# A minibinder against elongation factor P

The target is elongation factor P from Erythrobacteraceae.

Target sequence: MRSAPALAAAVVASASLAYAPLHAAPGGSLGTLPRGDYVCGVPGYAGGKAWIERDEANFRIVNGSSYRTPEGRGTYLLAGDNVRFTRGPMKGRTFLRETMNRLREIGNDGELGRMRCSRRVNSR

Starting binder: SPFDGIRLNRRERREIRRIIRRLERIIYRWYRRWLAAQGTPGGEEVERTFMRLLELYNFLYELLRYG

Every structure and binding outcome described here comes from computation rather than experiment.

## The binding faces of the two helices

Consider tyrosine 61 to arginine with arginine 65 to alanine, in the binder's second helix. Relative to the starting design, the first running best, predicted affinity is lowered. Tyr61 originally lies against target Asn63 and Gly64, its backbone hydrogen-bonded to Asn63, while Arg65 bonds to the backbone of target Val62 near the like-charged target Arg35. The variant cannot be placed reliably, and neither mutation can be singled out.

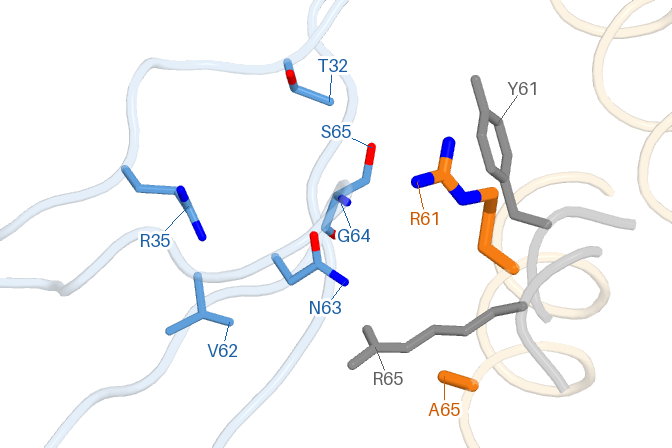
Tyrosine 61 to arginine and arginine 65 to alanine, with old side chains gray, new ones orange, and target residues including Arg35 and Asn63 blue. Only one of the repeated predictions is pictured each time, with dashes for its possible hydrogen bonds; a bond that most other predictions lack is treated as absent in the text.

The next design combines glutamate 12 to aspartate, isoleucine 27 to valine and tyrosine 57 to lysine. Versus the running best, it is predicted to bind more weakly. Glu12 has no steady partner, but Ile27 rests on target Leu30 and Tyr57 on target Ser65. Shortening one and charging the other may erode this packing, although no dependable model shows it.

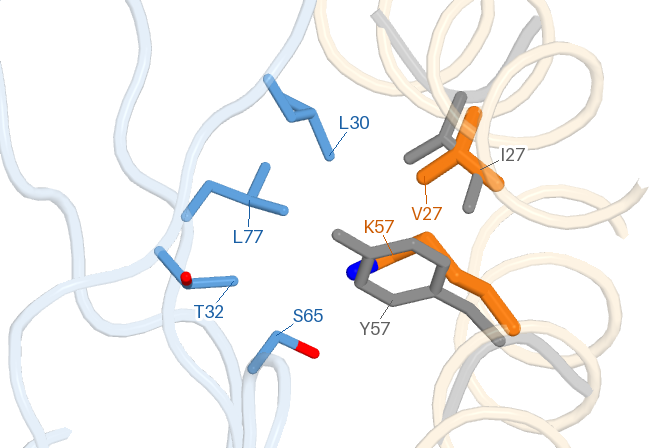
Tyrosine 57 to lysine and isoleucine 27 to valine, laid onto the earlier pose beside target Leu30 and Ser65.

Binding-wise, arginine 48 to glutamate with tyrosine 61 to glutamine is predicted to impair the design. Arg48 makes no lasting contact, so suspicion falls on removal of the ring beside target Asn63 and Gly64. The new binding geometry is unresolved, and the starting design is kept.

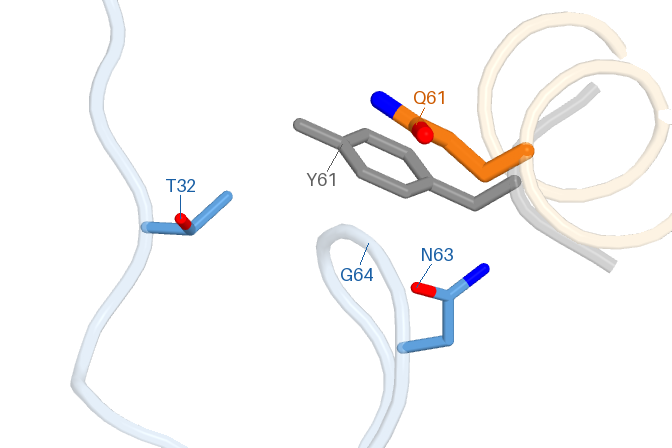
Tyrosine 61 to glutamine, beside target Thr32, Asn63 and Gly64.

Consider arginine 22 to methionine with leucine 35 to glutamate, in the first helix. Predicted affinity is raised, making this the running best. Arg22 lay against target Ala18, whereas Met22 only grazes target Ala15; Glu35 turns a marginal contact with target Arg84 into a salt bridge. The binder also shifts: Glu24 gains a backbone-to-backbone hydrogen bond with target Leu30, and Glu47 replaces Glu55 as the partner of target Arg87. Either mutation could underlie the gain.

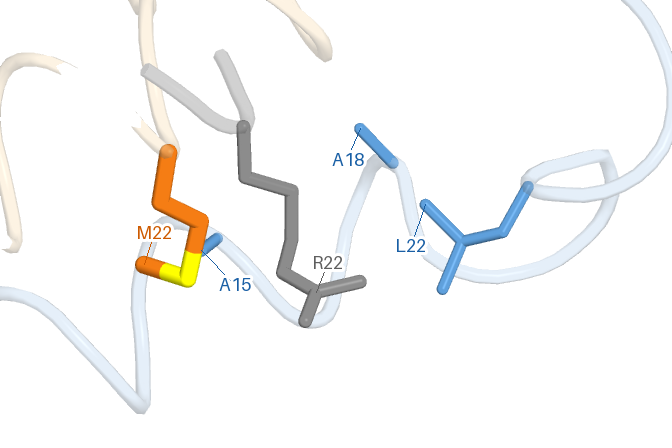
Arginine 22 to methionine, near target Ala15, Ala18 and Leu22.

Isoleucine 19 to glutamine, glutamate 35 to arginine and glutamine 38 to methionine come next. Against the running best, this variant is computed to bind far more weakly, and it finds no convincing position. A polar residue replaces Ile19, which touched target Val11, and a positive charge replaces the partner of target Arg84, which Gln38 merely brushed. Lost packing and charge repulsion are both plausible causes.

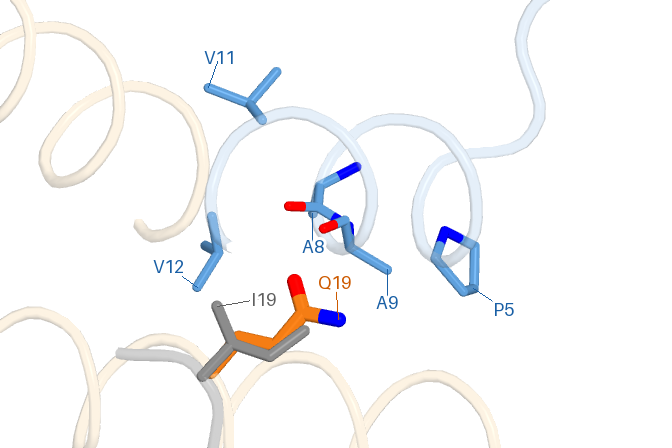
Isoleucine 19 to glutamine, near target Ala8, Val11 and Val12.

## Around target Arg84, Thr86 and Arg87

With glutamate 35 to leucine, glutamate 55 to aspartate and tyrosine 61 to phenylalanine, predicted binding is improved, and all three are carried forward. Leu35 trades the salt bridge for packing against target Arg84. Asp55 pairs with target Arg87, where Glu55 had been idle, while Glu47 lets go. Phe61 loses touch with target Thr32 but retains the Gly64 contact and the backbone bond to Asn63, suggesting that the hydroxyl is dispensable. The individual contributions cannot be separated.

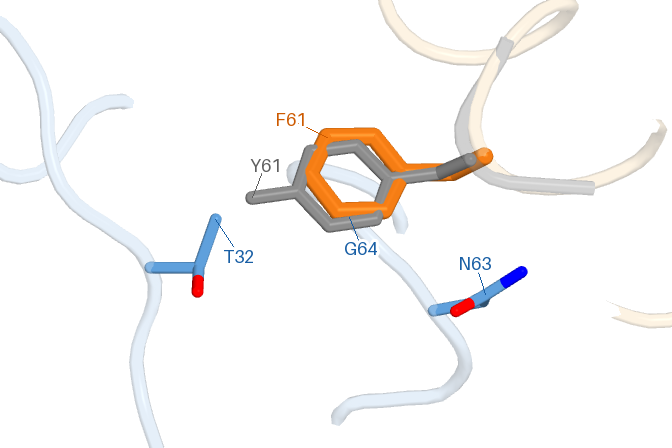
Tyrosine 61 to phenylalanine, beside target Thr32, Asn63 and Gly64.

Consider threonine 49 to isoleucine with aspartate 55 to glutamine. Modelled affinity is lowered. Thr49 touched target Tyr19 and Asp55 paired with target Arg87, but neither replacement holds a contact, and binder Glu62 loses its hydrogen bond to target Asn63. A neutral amide cannot supply a salt bridge, which may explain part of the decline.

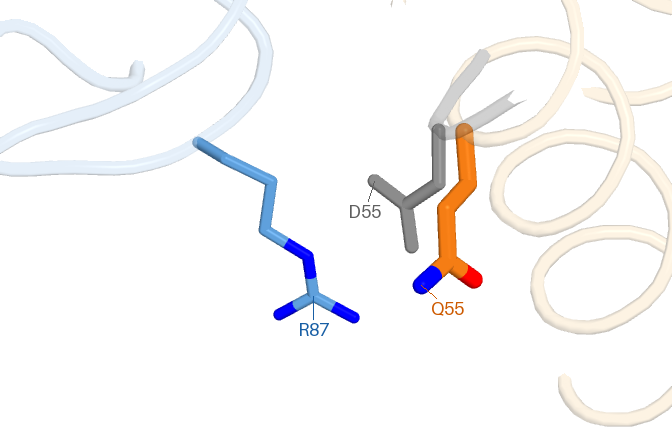
Aspartate 55 to glutamine, opposite target Arg87.

So, leucine 35 to aspartate versus the running best: the two are predicted to bind about equally, and leucine stays. A salt bridge with target Arg84 replaces packing against the same residue. The cost of stripping water from the charges may cancel their attraction.

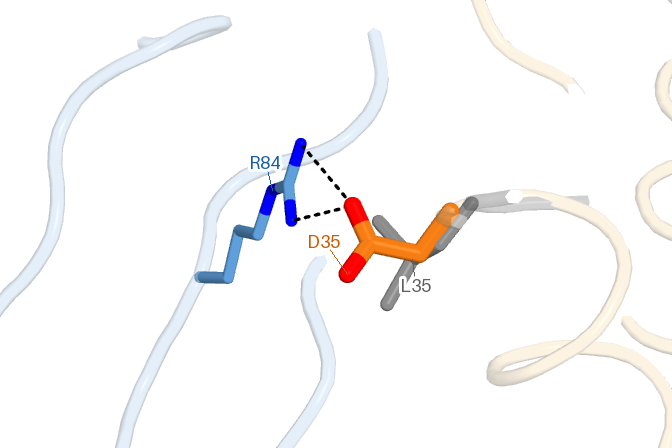
Leucine 35 to aspartate, opposite target Arg84.

Binding-wise, the phenylalanine 50 to leucine variant is predicted to be greatly improved, and it becomes the running best. Phe50 contacted target Leu77 and Thr86, whereas Leu50 meets only Leu77. Binder Tyr57 gains target Leu30, while Tyr28, Trp34 and Leu35 each lose some packing. These contacts do not readily explain so large a gain; perhaps the smaller side chain lets the helices seat more comfortably.

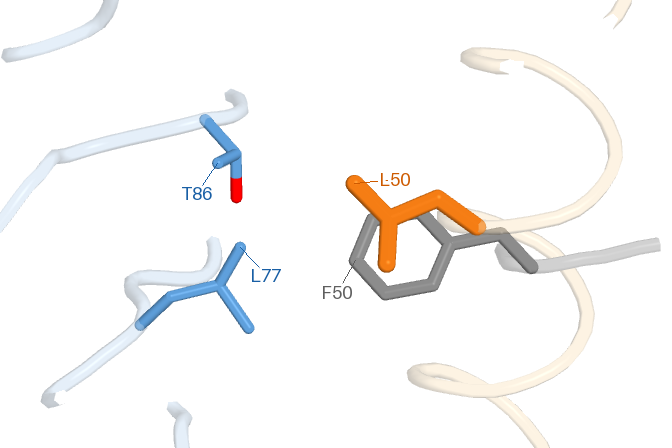
Phenylalanine 50 to leucine, beside target Leu77 and Thr86.

## The target loops bearing Leu30 and Arg35

Consider glutamate 24 to valine. Predicted affinity is sharply lowered. Glu24 lies against target Leu30 and shares a backbone hydrogen bond with it, whereas Val24 scarcely reaches it; binder Tyr57 loses Leu30 too. Since the bond involves the main chain, the effect is presumably indirect, with the side chain influencing how the helix meets the loop.

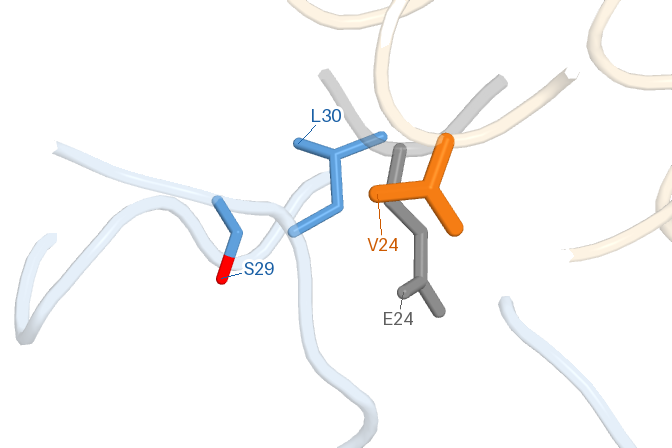
Glutamate 24 to valine, beside target Ser29 and Leu30.

Set against the running best, isoleucine 16 to valine with arginine 65 to glutamate is predicted to bind more tightly, and both mutations are kept. Position 16 has no steady contact before or after. At position 65, a like-charge encounter with target Arg35 becomes a salt bridge, the likelier source of the gain, although it is not tested alone. Binder Met51 also gains a backbone hydrogen bond to target Arg87, while Leu50 leaves target Leu77.

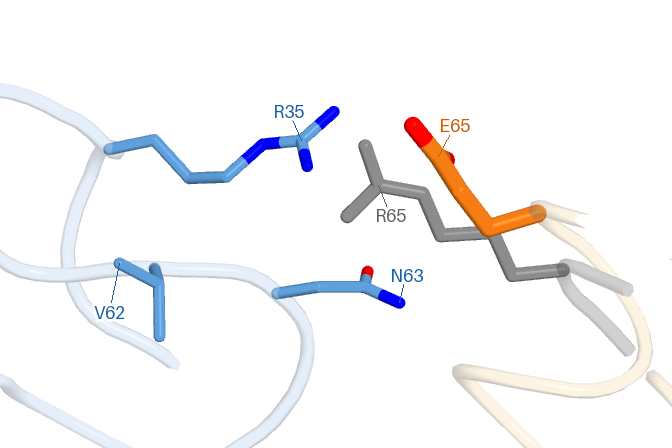
Arginine 65 to glutamate, near target Arg35, Val62 and Asn63.

## The Leu77 strand and its neighbouring loops

For glutamate 24 to asparagine with leucine 54 to phenylalanine, computed binding is severely impaired, with no reliable placement. The design alters both the contact with target Leu30 and the fit of Leu54 against target Thr75 and Leu77. A phenyl ring may crowd that strand, but losing Glu24 could be enough by itself.

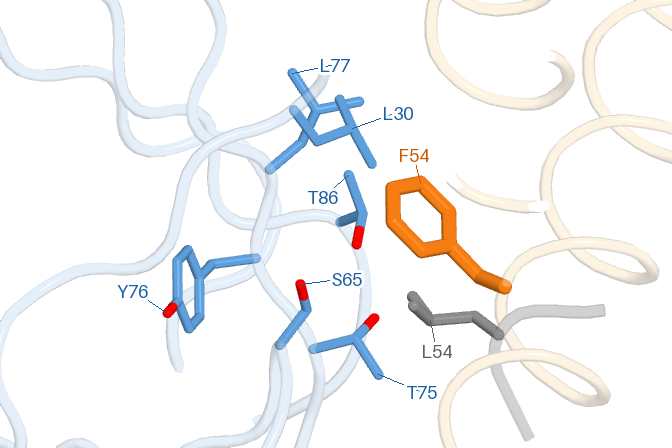
Leucine 54 to phenylalanine, facing target Thr75 and Leu77.

Consider tyrosine 28 to phenylalanine with tyrosine 57 to tryptophan. Expected affinity is greatly lowered. Both rings keep their target neighbours: Gly28, Ser29 and Ala79 for Phe28, and Leu30, Thr32 and Ser65 for Trp57. Elsewhere, binder Glu24 loses its backbone bond and Tyr31 loses its hydrogen bond and packing with target Arg84. Seemingly conservative mutations can apparently disturb the fit at a distance.

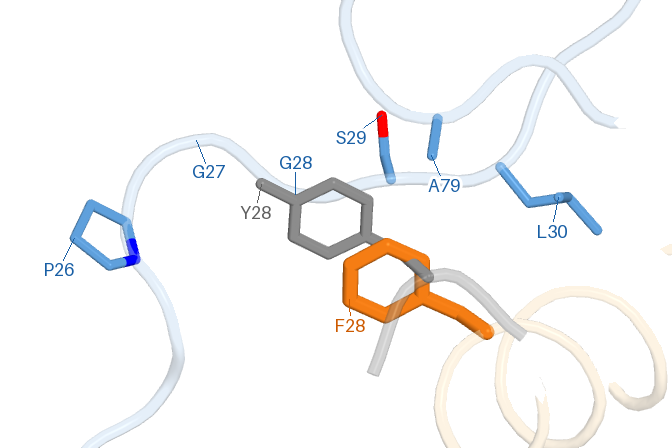
Tyrosine 28 to phenylalanine, beside target Gly28, Ser29 and Ala79.

Another design joins isoleucine 27 to tryptophan, methionine 51 to glutamate and glutamate 65 to tyrosine. Versus the running best, it is predicted to bind far more weakly, and its arrangement is uncertain. It adds bulk where Ile27 met target Leu30, puts charge where Met51 lay on target Thr86 and Arg87, and removes the acid paired with target Arg35. Any of these could be costly.

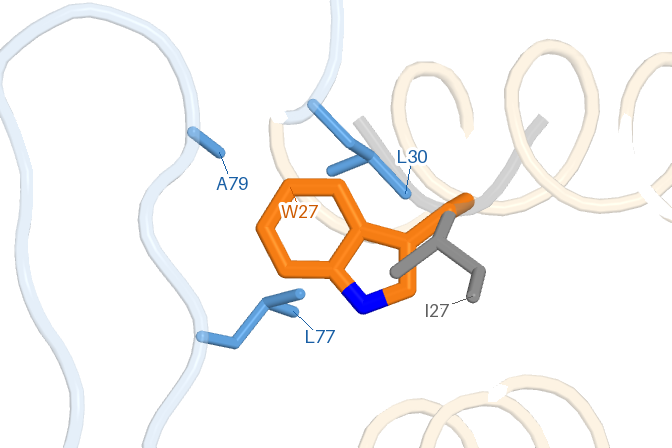
Isoleucine 27 to tryptophan, near target Leu30, Leu77 and Ala79.

Binding-wise, methionine 51 to tryptophan with leucine 54 to tyrosine is predicted to impair the design severely. The original aliphatic side chains together cover target Thr75, Leu77, Thr86 and Arg87. Large, rigid rings probably fit poorly between helix and strands, although no trustworthy complex emerges to confirm this.

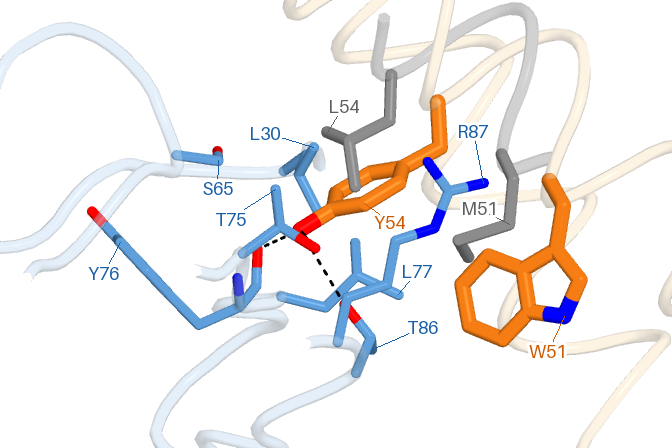
Leucine 54 to tyrosine and methionine 51 to tryptophan, facing target Thr75, Leu77, Thr86 and Arg87.

Consider glutamate 24 to leucine. Predicted affinity is lowered steeply, and the hold on target Leu30 gives way to an unresolved complex. Leucine suits helices well, so valine's poor helix propensity cannot account for both results. The position seems to prefer glutamate's polarity or reach, for reasons the contacts leave open.

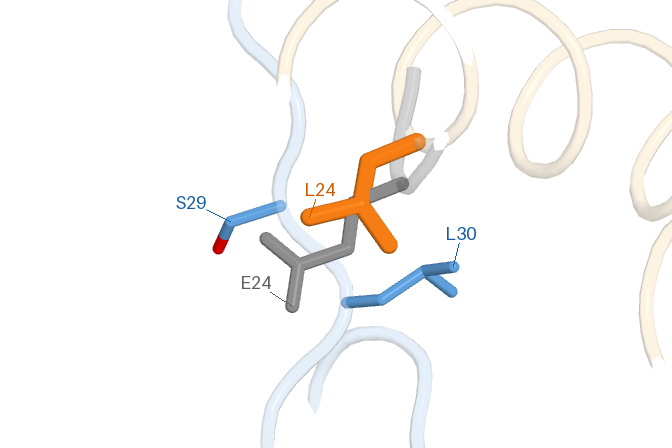
Glutamate 24 to leucine, beside target Ser29 and Leu30.

So, glutamate 12 to isoleucine with leucine 54 to serine versus the running best: the variant is modelled as the weaker binder. Ile12 lacks Glu12's contact with target Pro5, and Ser54 only skims target Thr75, Leu77 and Thr86. The binder shifts, bringing Ile27 and Tyr57 onto Leu77 but breaking the hydrogen bonds of Tyr31 and Met51. Serine may be too small and polar to replace leucine's packing.

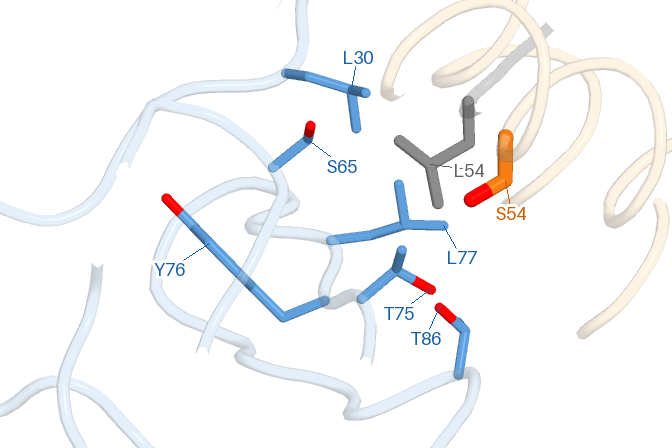
Leucine 54 to serine, facing target Thr75, Leu77 and Thr86.

With phenylalanine 61 to leucine, predicted binding is greatly impaired. Leu61 still touches target Gly64 but loses both the packing and the backbone bond with target Asn63. The backbone bonds of binder Glu24 and Met51 also disappear. A flat ring against this loop may help to orient the whole binder.

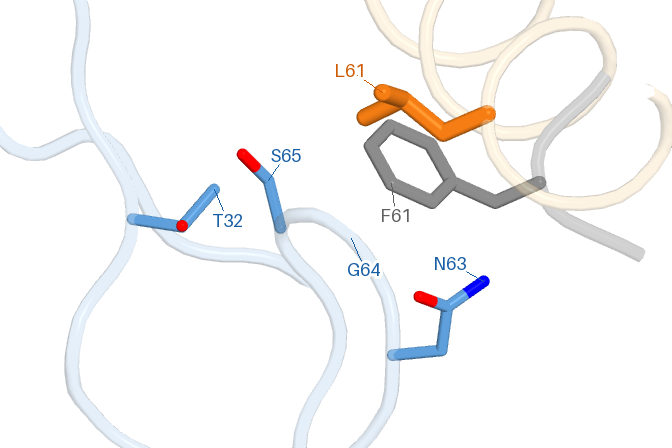
Phenylalanine 61 to leucine, beside target Asn63 and Gly64.

Consider isoleucine 19 to leucine with tyrosine 28 to arginine. Predicted affinity is neither appreciably raised nor lowered, and the running best stands. Leu19 gives up faint contacts with target Ala8 and Val12, and Arg28 merely brushes target Gly27 and Gly28 where tyrosine had packed. The binder shifts and loses the Glu24 backbone bond, but Glu47 pairs with target Lys91 and Leu50 regains target Leu77, perhaps in compensation.

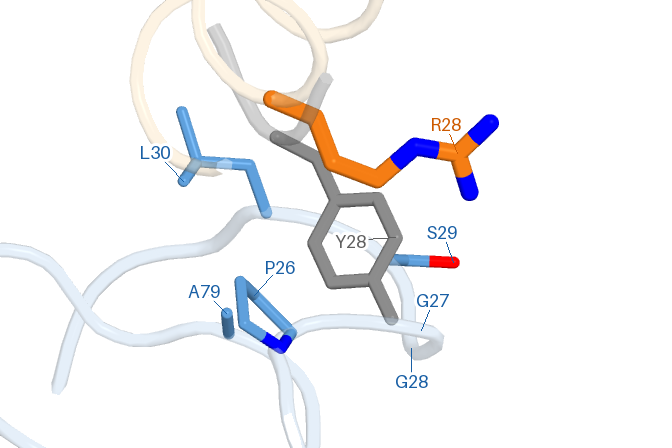
Tyrosine 28 to arginine, near target Gly27, Gly28 and Ala79.

## The interface as a whole

The overall best design is predicted to bind far better than the start, with a confidently modelled interface. It carries isoleucine 16 to valine, arginine 22 to methionine, phenylalanine 50 to leucine, glutamate 55 to aspartate, tyrosine 61 to phenylalanine and arginine 65 to glutamate.

Final binder: SPFDGIRLNRRERREVRRIIRMLERIIYRWYRRWLAAQGTPGGEEVERTLMRLLDLYNFLFELLEYG

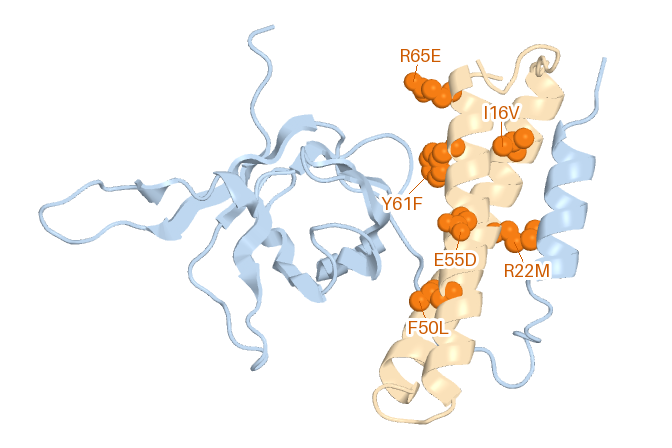
The final complex, with the target pale blue, the binder pale orange and side chains that differ from the start as orange spheres.

The predictions favor medium-sized nonpolar side chains at the centre of the interface: Ile27 on target Leu30, Met51 on target Thr86 and Arg87, and Leu54 on target Thr75 and Leu77, though these are varied only alongside other mutations. Single mutations give firmer support to leucine over phenylalanine at 50, glutamate at 24 and an aromatic ring at 61. Binder Tyr31, Trp34 and Asn58 add contacts but are never varied.

Around this centre, the predictions favor acids at 55 and 65, facing target Arg87 and Arg35, whereas aspartate at binder position 35 offers nothing over leucine. They discourage large rings at 27, 51 and 54, serine at 54, aliphatic residues at 24, nonaromatic residues at 61, and phenylalanine at 28 combined with tryptophan at 57.